The target was caspase 10: MSFQGQNCIPSSFANDSENFRRRLLAIDSQLGDKEVEQLKFLCQDFISQKKLEKSSSALDVFDHLMAKELLSEQDPFFLAELLYTMKQHLLLKYLSYRKEQVRSLLPTLKKLSPFRNLLYELSESIDTDILKEMSFIVKESLPKVQLETVSSNV

The starting design was a 68-residue minibinder: NKDYQEKMLKMIEIFKEIVDFALKVIDALSEVNDAKKKRRKKKLEKIRRILRRLREYLEEEEKRLRRQ

In silico complex, binder last:
């Protein structure tokens, strides 16, 4: 007995996969350069730095997540976690999640480490003015040649 | 595996020193900003709270690695 389907199952499957990719494209269209950098930062524990450096869009990151089986139509929650962490709550609809659903599922399903989450929140809390003031104080504490060397490498 | 653990413990110690230094910087900024808007003071306090949680996490991770 040949695989029945009558090509219905493959055709239906292809349309579902195409619809999922269209939803990912819709998400990508709402993410600017800043959000892409946020996404890349959050994914550092799952995607190699070499691959992240070559990623210029959210679509590139999504491809890497799918290749690692961290993102699929059947299990899109990790992307929902990423969007939730980034405060992109309106984009959760493209994954068929509400903000409250993600929040309730996180204790069980989260993959981001507490360390990664804290670093992300820290980076988001330090604005340009604070960074400038922190840099000024650091120069006072690390004067002379060592400070000049560190600044050129940062 | 011992080499990996030793390397991780050294990295944790470096991160703790960076966090401790950042906390001192935040304290200095908070003192200077007493005359500034409440919004700025609230943001610095949020950053201090995040840094303290990072410090706590690093302490717990160090304890876990030393027990291995």
């Amino acid at each position: 007995m040949s695989f029945q389907g009558q090509n219905c199952i493959p055709s239906s499957f292809a349309n579902d996969s195409e619809n999922f990719r269209r939803r990912l494209l819709a998400i990508d269209s709402q993410l600017g350069d800043k959000e892409v950098e946020q996404l890349k930062f959050l994914c550092q524990d799952f995607i190699s730095q070499k691959k992240l450096e070559k990623s210029s869009s959210a679509l590139d990151v999504f491809d890497h997540l799918m290749a690692k089986e961290l993102l699929s139509e059947q299990d899109p929650f990790f992307l929902a976690e990423l969007l939730y962490t980034m405060k992109q709550h309106l984009l959760l609809k493209y994954l068929s999640y509400r903000k409250e659903q993600v929040r309730s599922l996180l204790p069980t399903l989260k993959k981001l480490s507490p360390f990664r989450n804290l670093l992300y929140e820290l980076s988001e809390s330090i604005d340009t003015d604070i960074l400038k003031e922190m840099s000024f104080i650091v120069k006072e504490s690390l004067p002379k040649v060592q400070l000049e060397t560190v600044s050129s490498n940062v | 595996n011992k080499d990996y653990q030793e390397k991780m413990l050294k990295m944790i110690e470096i991160f703790k020193e960076i966090v401790d230094f950042a906390l001192k910087v935040i304290d200095a900024l908070s003192e200077v900003n007493d005359a500034k808007k409440k919004r700025r003071k609230k943001k610095l306090e949020k950053i201090r709270r995040i840094l303290r949680r990072l410090r706590e996490y690093l302490e717990e991770e160090e304890k876990r690695l030393r027990r291995q």

The site was a largely helical, hydrophobic surface running from target P114 and F115, past L118, L122 and I130, to M134, I137 and V138, with acidic E121, D127 and E133 alongside. The binder laid two helices against it. Below, residues numbered above 100 belong to the target and all others to the binder. Every structure and binding outcome here came from computation, not experiment. Each round was made from, and compared with, the best design so far, the incumbent.

## Round 1

F15Y+R40K changed both helices. F15, in the first, had rested against target F115, while R40, in the second, had formed a salt bridge with E133. The pair was predicted to be helpful and became the incumbent. Y15 kept the aromatic contact, K40 kept the bridge, and I26 now reached M134. Slightly different seating may have helped, though neither swap could be credited alone.

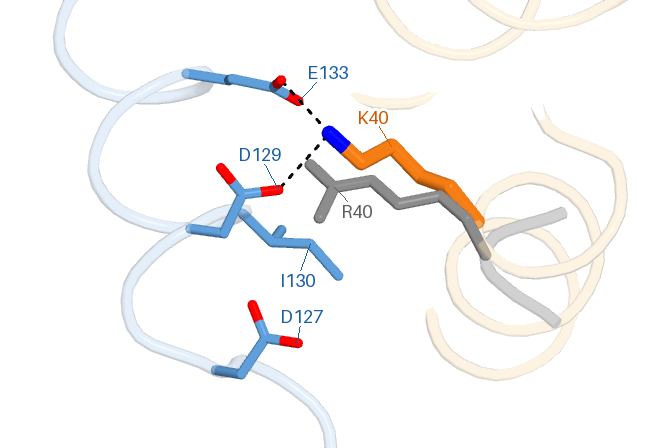
R40K near target D127, D129, I130 and E133, with the old side chain gray, the new one orange and target residues blue. The close-ups each come from a single predicted structure, whose polar contacts are dashed; the discussion ignores those that don't recur across predictions.

## Round 2

V25T put a hydroxyl in place of a methyl on the first helix, where valine had touched M134 and V138 in the incumbent. Predicted affinity rose, and the swap was kept. T25 lay against M134 and I137. Threonine has nearly valine's shape and presumably fitted the same space, but the contacts did not explain its advantage.

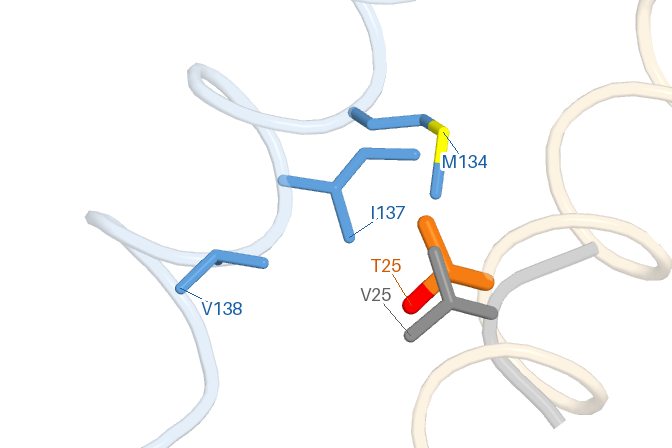
V25T with target M134, I137 and V138.

## Round 3

T25I+I47V enlarged the residue facing M134 and I137 and shortened the second-helix residue that had spanned S125, I126 and I130. The variant scored below the incumbent. I25 kept its partners, but V47 lost I130 and F21 lost a contact with L142, while K40 gained a salt bridge to D129. Thinner hydrophobic packing may have outweighed that new bridge.

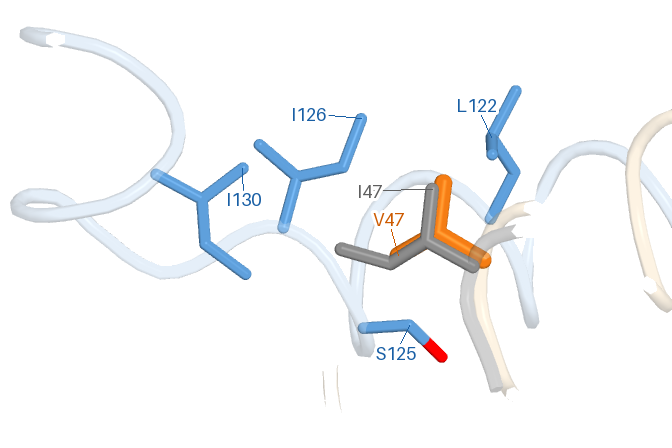
I47V with target L122, S125, I126 and I130.

## Round 4

S30M+I47V combined the same shortening, opposite S125, I126 and I130, with a swap at a first-helix serine that had no lasting target contact. The pair was predicted to be harmless, and the incumbent stayed. M30 found no partner. V47 and K43 both lost I130 while K46 picked up S125, perhaps a partial compensation.

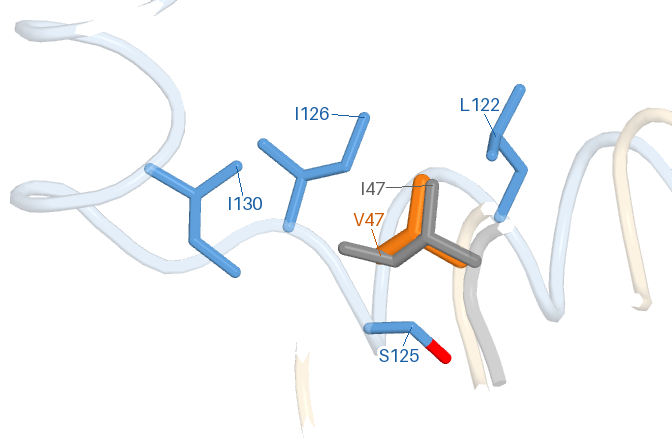
I47V beside target S125, I126 and I130.

## Round 5

In K7R+I47V, the residue over S125, I126 and I130 was trimmed alongside a change at K7, which lay off the interface. Predicted affinity fell. R7 stayed clear of the target, V47 again lost I130, and K46 again reached S125. These contacts resembled those of round 4 and did not account for the different outcome.

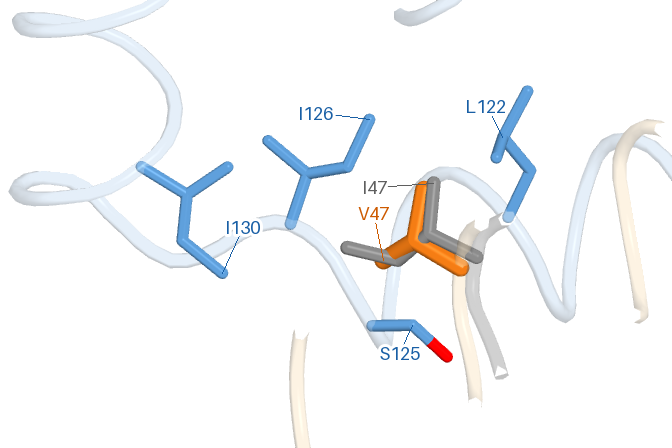
I47V and the neighboring target residues L122, S125, I126 and I130.

## Round 6

T25I+I50V altered the threonine against M134 and I137 and a second-helix isoleucine against L118, E121 and L122. This combination was predicted to be harmful. Both new residues retained their partners, so the contacts offered no clear cause, and the loss could not be assigned to either swap.

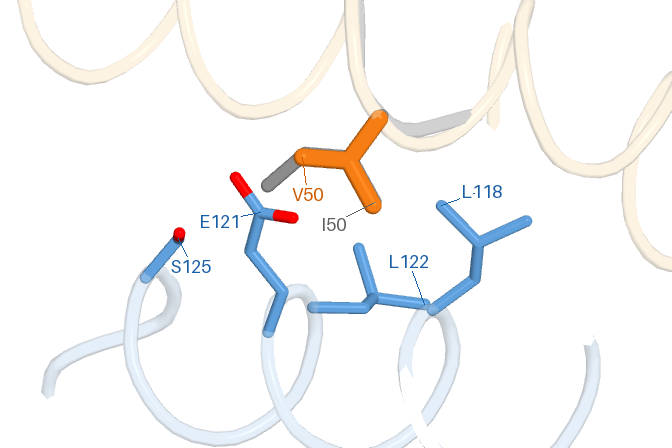
I50V with target L118, E121, L122 and S125.

## Round 7

A22L enlarged a first-helix alanine that had made no consistent contact with the target. Predicted affinity held level, and the swap was not kept. L22 only grazed M134, and F21 lost L142. The extra hydrophobic surface probably met too little of the target to pay off.

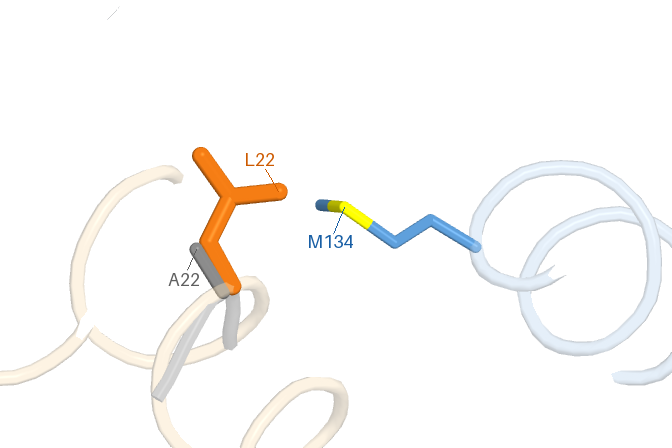
A22L near target M134.

## Round 8

K37S+R39E replaced basic residues in the connecting loop and at the start of the second helix, neither of which had engaged the target. The variant scored above the incumbent and took its place. S37 and E39 also stayed off the target, so direct contacts explained nothing. This stretch was crowded with lysines and arginines, and easing their mutual repulsion may have steadied the turn and helix.

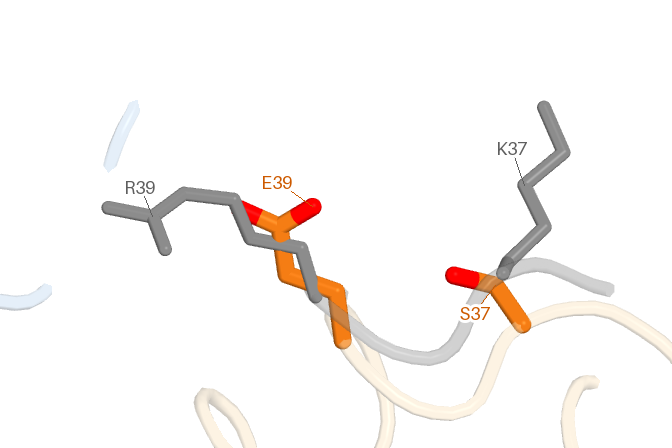
K37S+R39E, with no target residue close enough to be drawn.

## Round 9

E13K+L54I reversed a charge away from the interface and reshaped the second-helix leucine that had met F115, L118 and L119. The pair was predicted to be harmless, leaving the incumbent in place. K13 remained free, I54 exchanged L119 for L122, and R53 formed a salt bridge with E121. This hydrophobic patch apparently accepted either isomer.

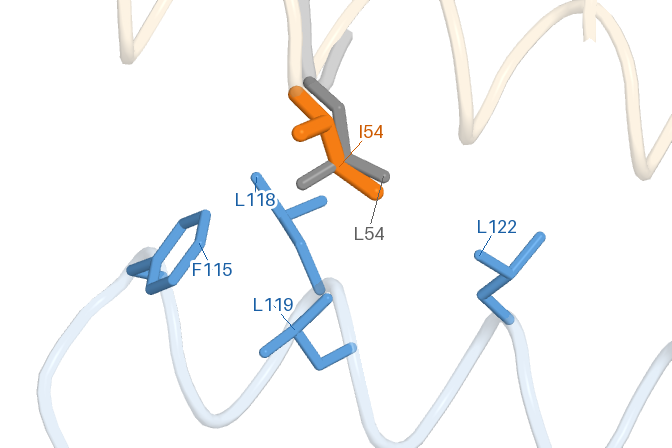
L54I with target F115, L118, L119 and L122.

## Round 10

T25I was tried alone, replacing the threonine against M134 and I137. It scored level with the incumbent and was set aside. I25 touched the same residues, suggesting room for a slightly larger branched side chain and no strict need for the hydroxyl.

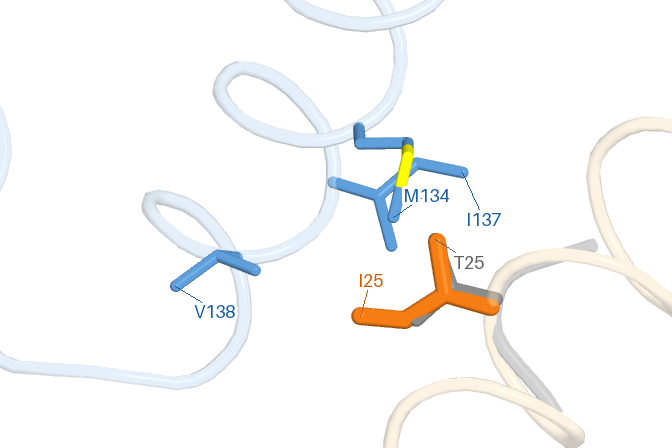
T25I with target M134, I137 and V138.

## Round 11

T25I+K41M revisited the position facing M134 and I137 and also replaced a second-helix lysine with no target partner. Predicted affinity was essentially unchanged, so neither swap was kept. I25 held the same contacts, M41 made none, and R53 bridged to E121. As in round 9, that bridge came without a net gain, possibly because water competes well for exposed charges.

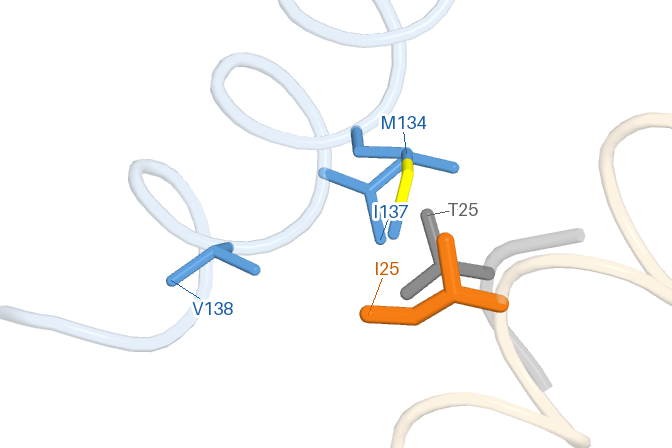
T25I beside target M134, I137 and V138.

## Round 12

T25W placed an indole ring where threonine had met M134 and I137. The swap was predicted to be harmful. W25 kept both partners and added V138, but F21 lost V138. The large ring probably crowded its aromatic neighbor away from a useful contact.

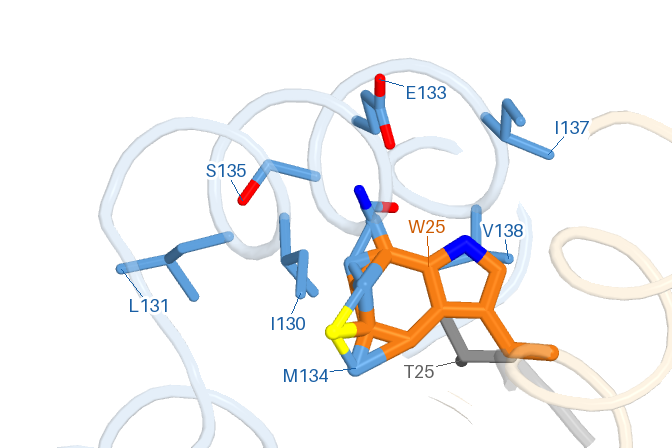
T25W among target residues including E133, M134, I137 and V138.

## Round 13

Y4E+I50V changed an unengaged tyrosine near the binder's N terminus and the isoleucine against L118, E121 and L122. The variant scored about even with the incumbent, which stayed. E4 was away from the target, V50 preserved its partners, and the bridge from R53 to E121 appeared again. Valine seemed long enough to cover this spot.

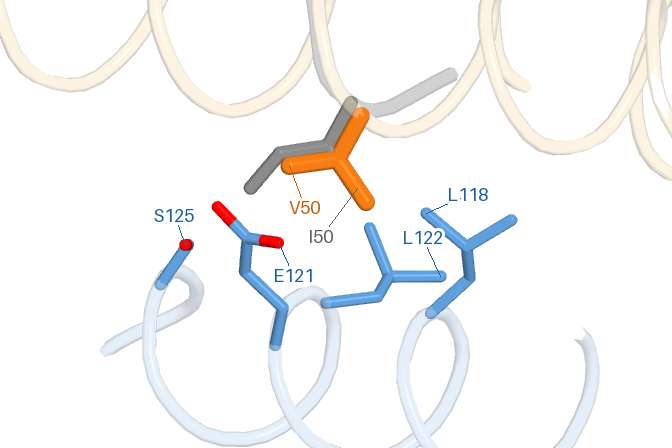
I50V beside target L118, E121, L122 and S125.

## Round 14

T25I+K42R paired a swap opposite M134 and I137 with a conservative one at K42, outside the interface. Both together were predicted to be harmless but were not adopted. I25 now touched M134 and V138, and R42 touched nothing on the target. Trading one branched hydrophobic partner for another apparently mattered little.

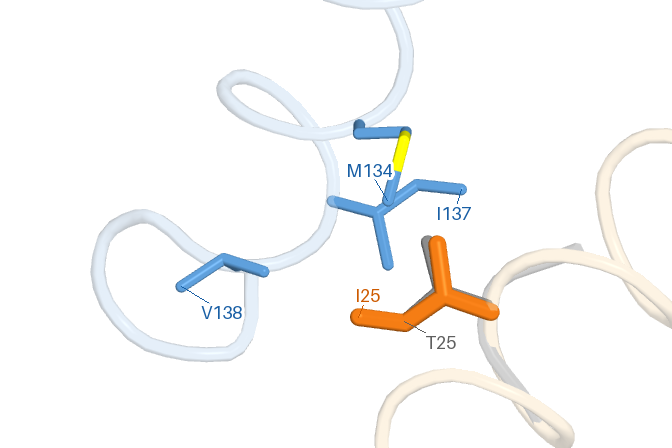
T25I and the nearby target residues M134, I137 and V138.

## Round 15

A35G+I47V removed a methyl from the end of the first helix, which had no target contact there, and shortened the residue over S125, I126 and I130. Predicted affinity barely moved, and the incumbent remained. G35 stayed uninvolved, while V47 gave up I130 and K46 gained S125. Any cost from the more flexible glycine or the lost contact was seemingly small or offset.

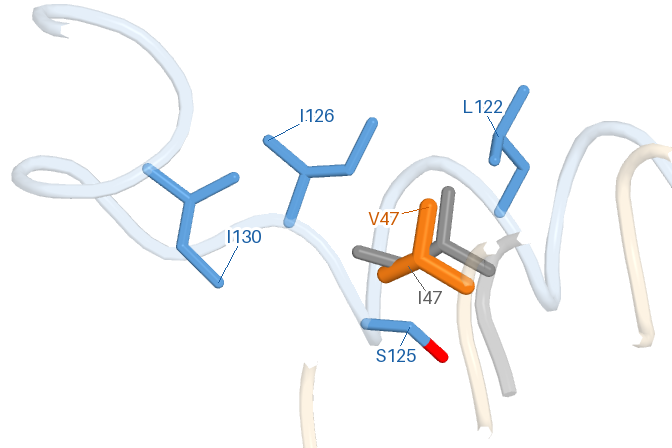
I47V against target L122, S125, I126 and I130.

## Round 16

A22L+I47V added bulk at the previously unengaged alanine and removed some opposite S125, I126 and I130. The result scored on a par with the incumbent and was dropped. L22 brushed M134, V47 fell short of I130, and K40 bridged to D129. Small gains and losses may have cancelled.

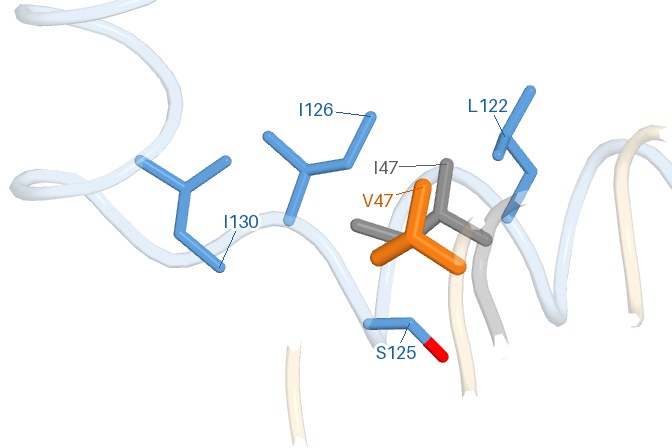
I47V near target S125, I126 and I130.

## Round 17

E17K+L54R introduced positive charges at a first-helix position off the interface and at the leucine against F115, L118 and L119. Predicted affinity fell sharply. The binder could no longer be placed reliably, so no new contacts could be read. Forcing a charged guanidinium group into a hydrophobic patch was the likeliest cause, although E17K was not tested separately.

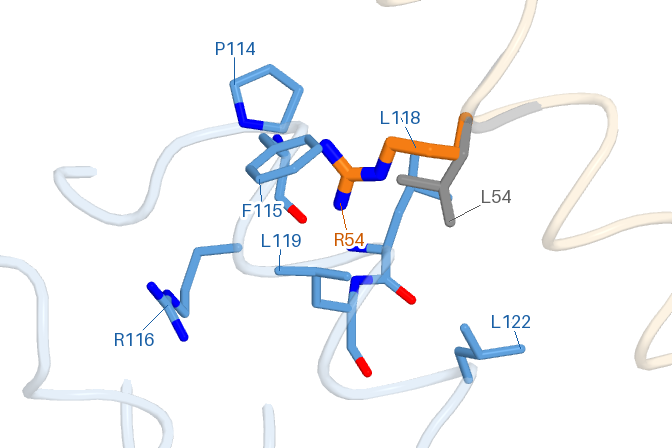
L54R laid onto the earlier design's pose, near target F115, L118, L119 and L122.

## Round 18

I47V+I50V shortened neighbors on the second helix, the former facing S125, I126 and I130, the latter L118, E121 and L122. The pair was predicted to be harmless, and the incumbent stood. V47 and K43 lost I130, V50 lost L118, and L54 lost L119, while K46 gained S125 and Y57 gained L118. The helix may have resettled enough to compensate.

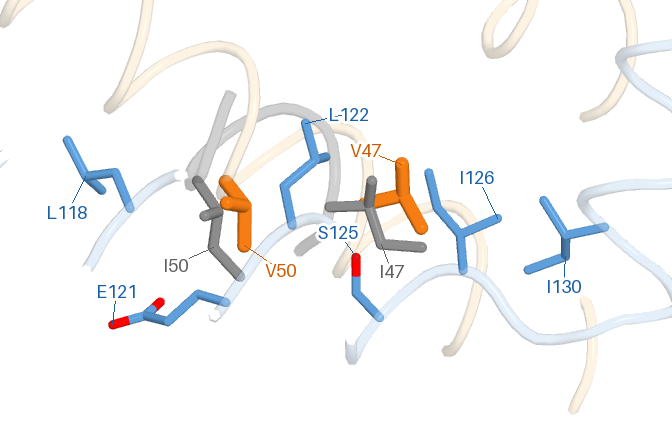
I47V+I50V with target L118, E121, L122, S125, I126 and I130.

## Round 19

I47L+L51V reshaped the residue over S125, I126 and I130 and shortened the second-helix leucine that had rested on L122. The variant scored far below the incumbent. L47 kept its partners, but V51 hardly reached L122, and I26 lost M134. A gap at position 51 may have loosened the packing of both helices, though the altered branching at 47 could also have contributed.

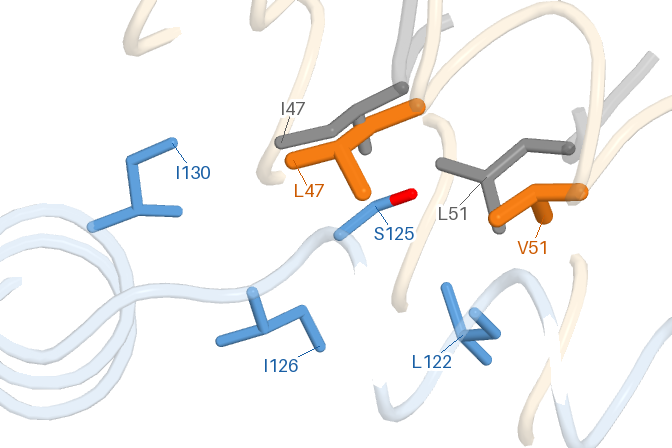
I47L+L51V with target L122, S125, I126 and I130.

## The final design

The best design overall came from round 8: NKDYQEKMLKMIEIYKEIVDFALKTIDALSEVNDAKSKEKKKKLEKIRRILRRLREYLEEEEKRLRRQ

It carried F15Y+V25T+K37S+R39E+R40K and scored far above the start, with a confidently predicted interface.

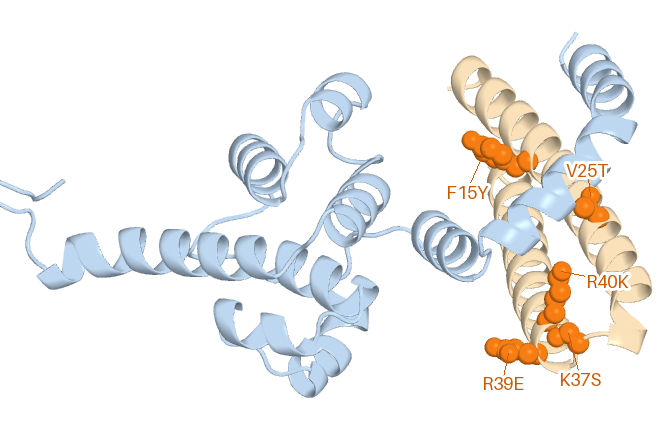
The whole final complex, with the target pale blue, the binder pale orange and side chains that differ from the start as orange spheres.

## What this target wants

The predictions favored a continuous hydrophobic face on the second helix: L44 and I47 against target I130, I50 and L51 against L122, L54 against F115, L118 and L119, and Y57 against P114 and F115. Position 54 tolerated isoleucine, but the variant with arginine there fared very poorly, as did the one combining L47 with V51. Valine at 47 or 50 was often tolerated but never part of an improvement, so isoleucine remained the safer choice.

On the first helix, the favored design had aromatic Y15 against F115, F21 against V138, S141 and V145, and T25, I26 and L29 around M134 and I137. Position 25 suited a compact branched residue. Threonine was predicted to beat valine, isoleucine alone matched threonine, and tryptophan was harmful.

At the rim, K40 and K43 paired with target E133 and D127, while further salt bridges came with no predicted gain. Away from the interface, the favored change was less positive charge around the connecting loop. Above all, the predictions argued for keeping charge out of the hydrophobic face, preserving leucine's reach at 51 and avoiding a bulky ring at 25.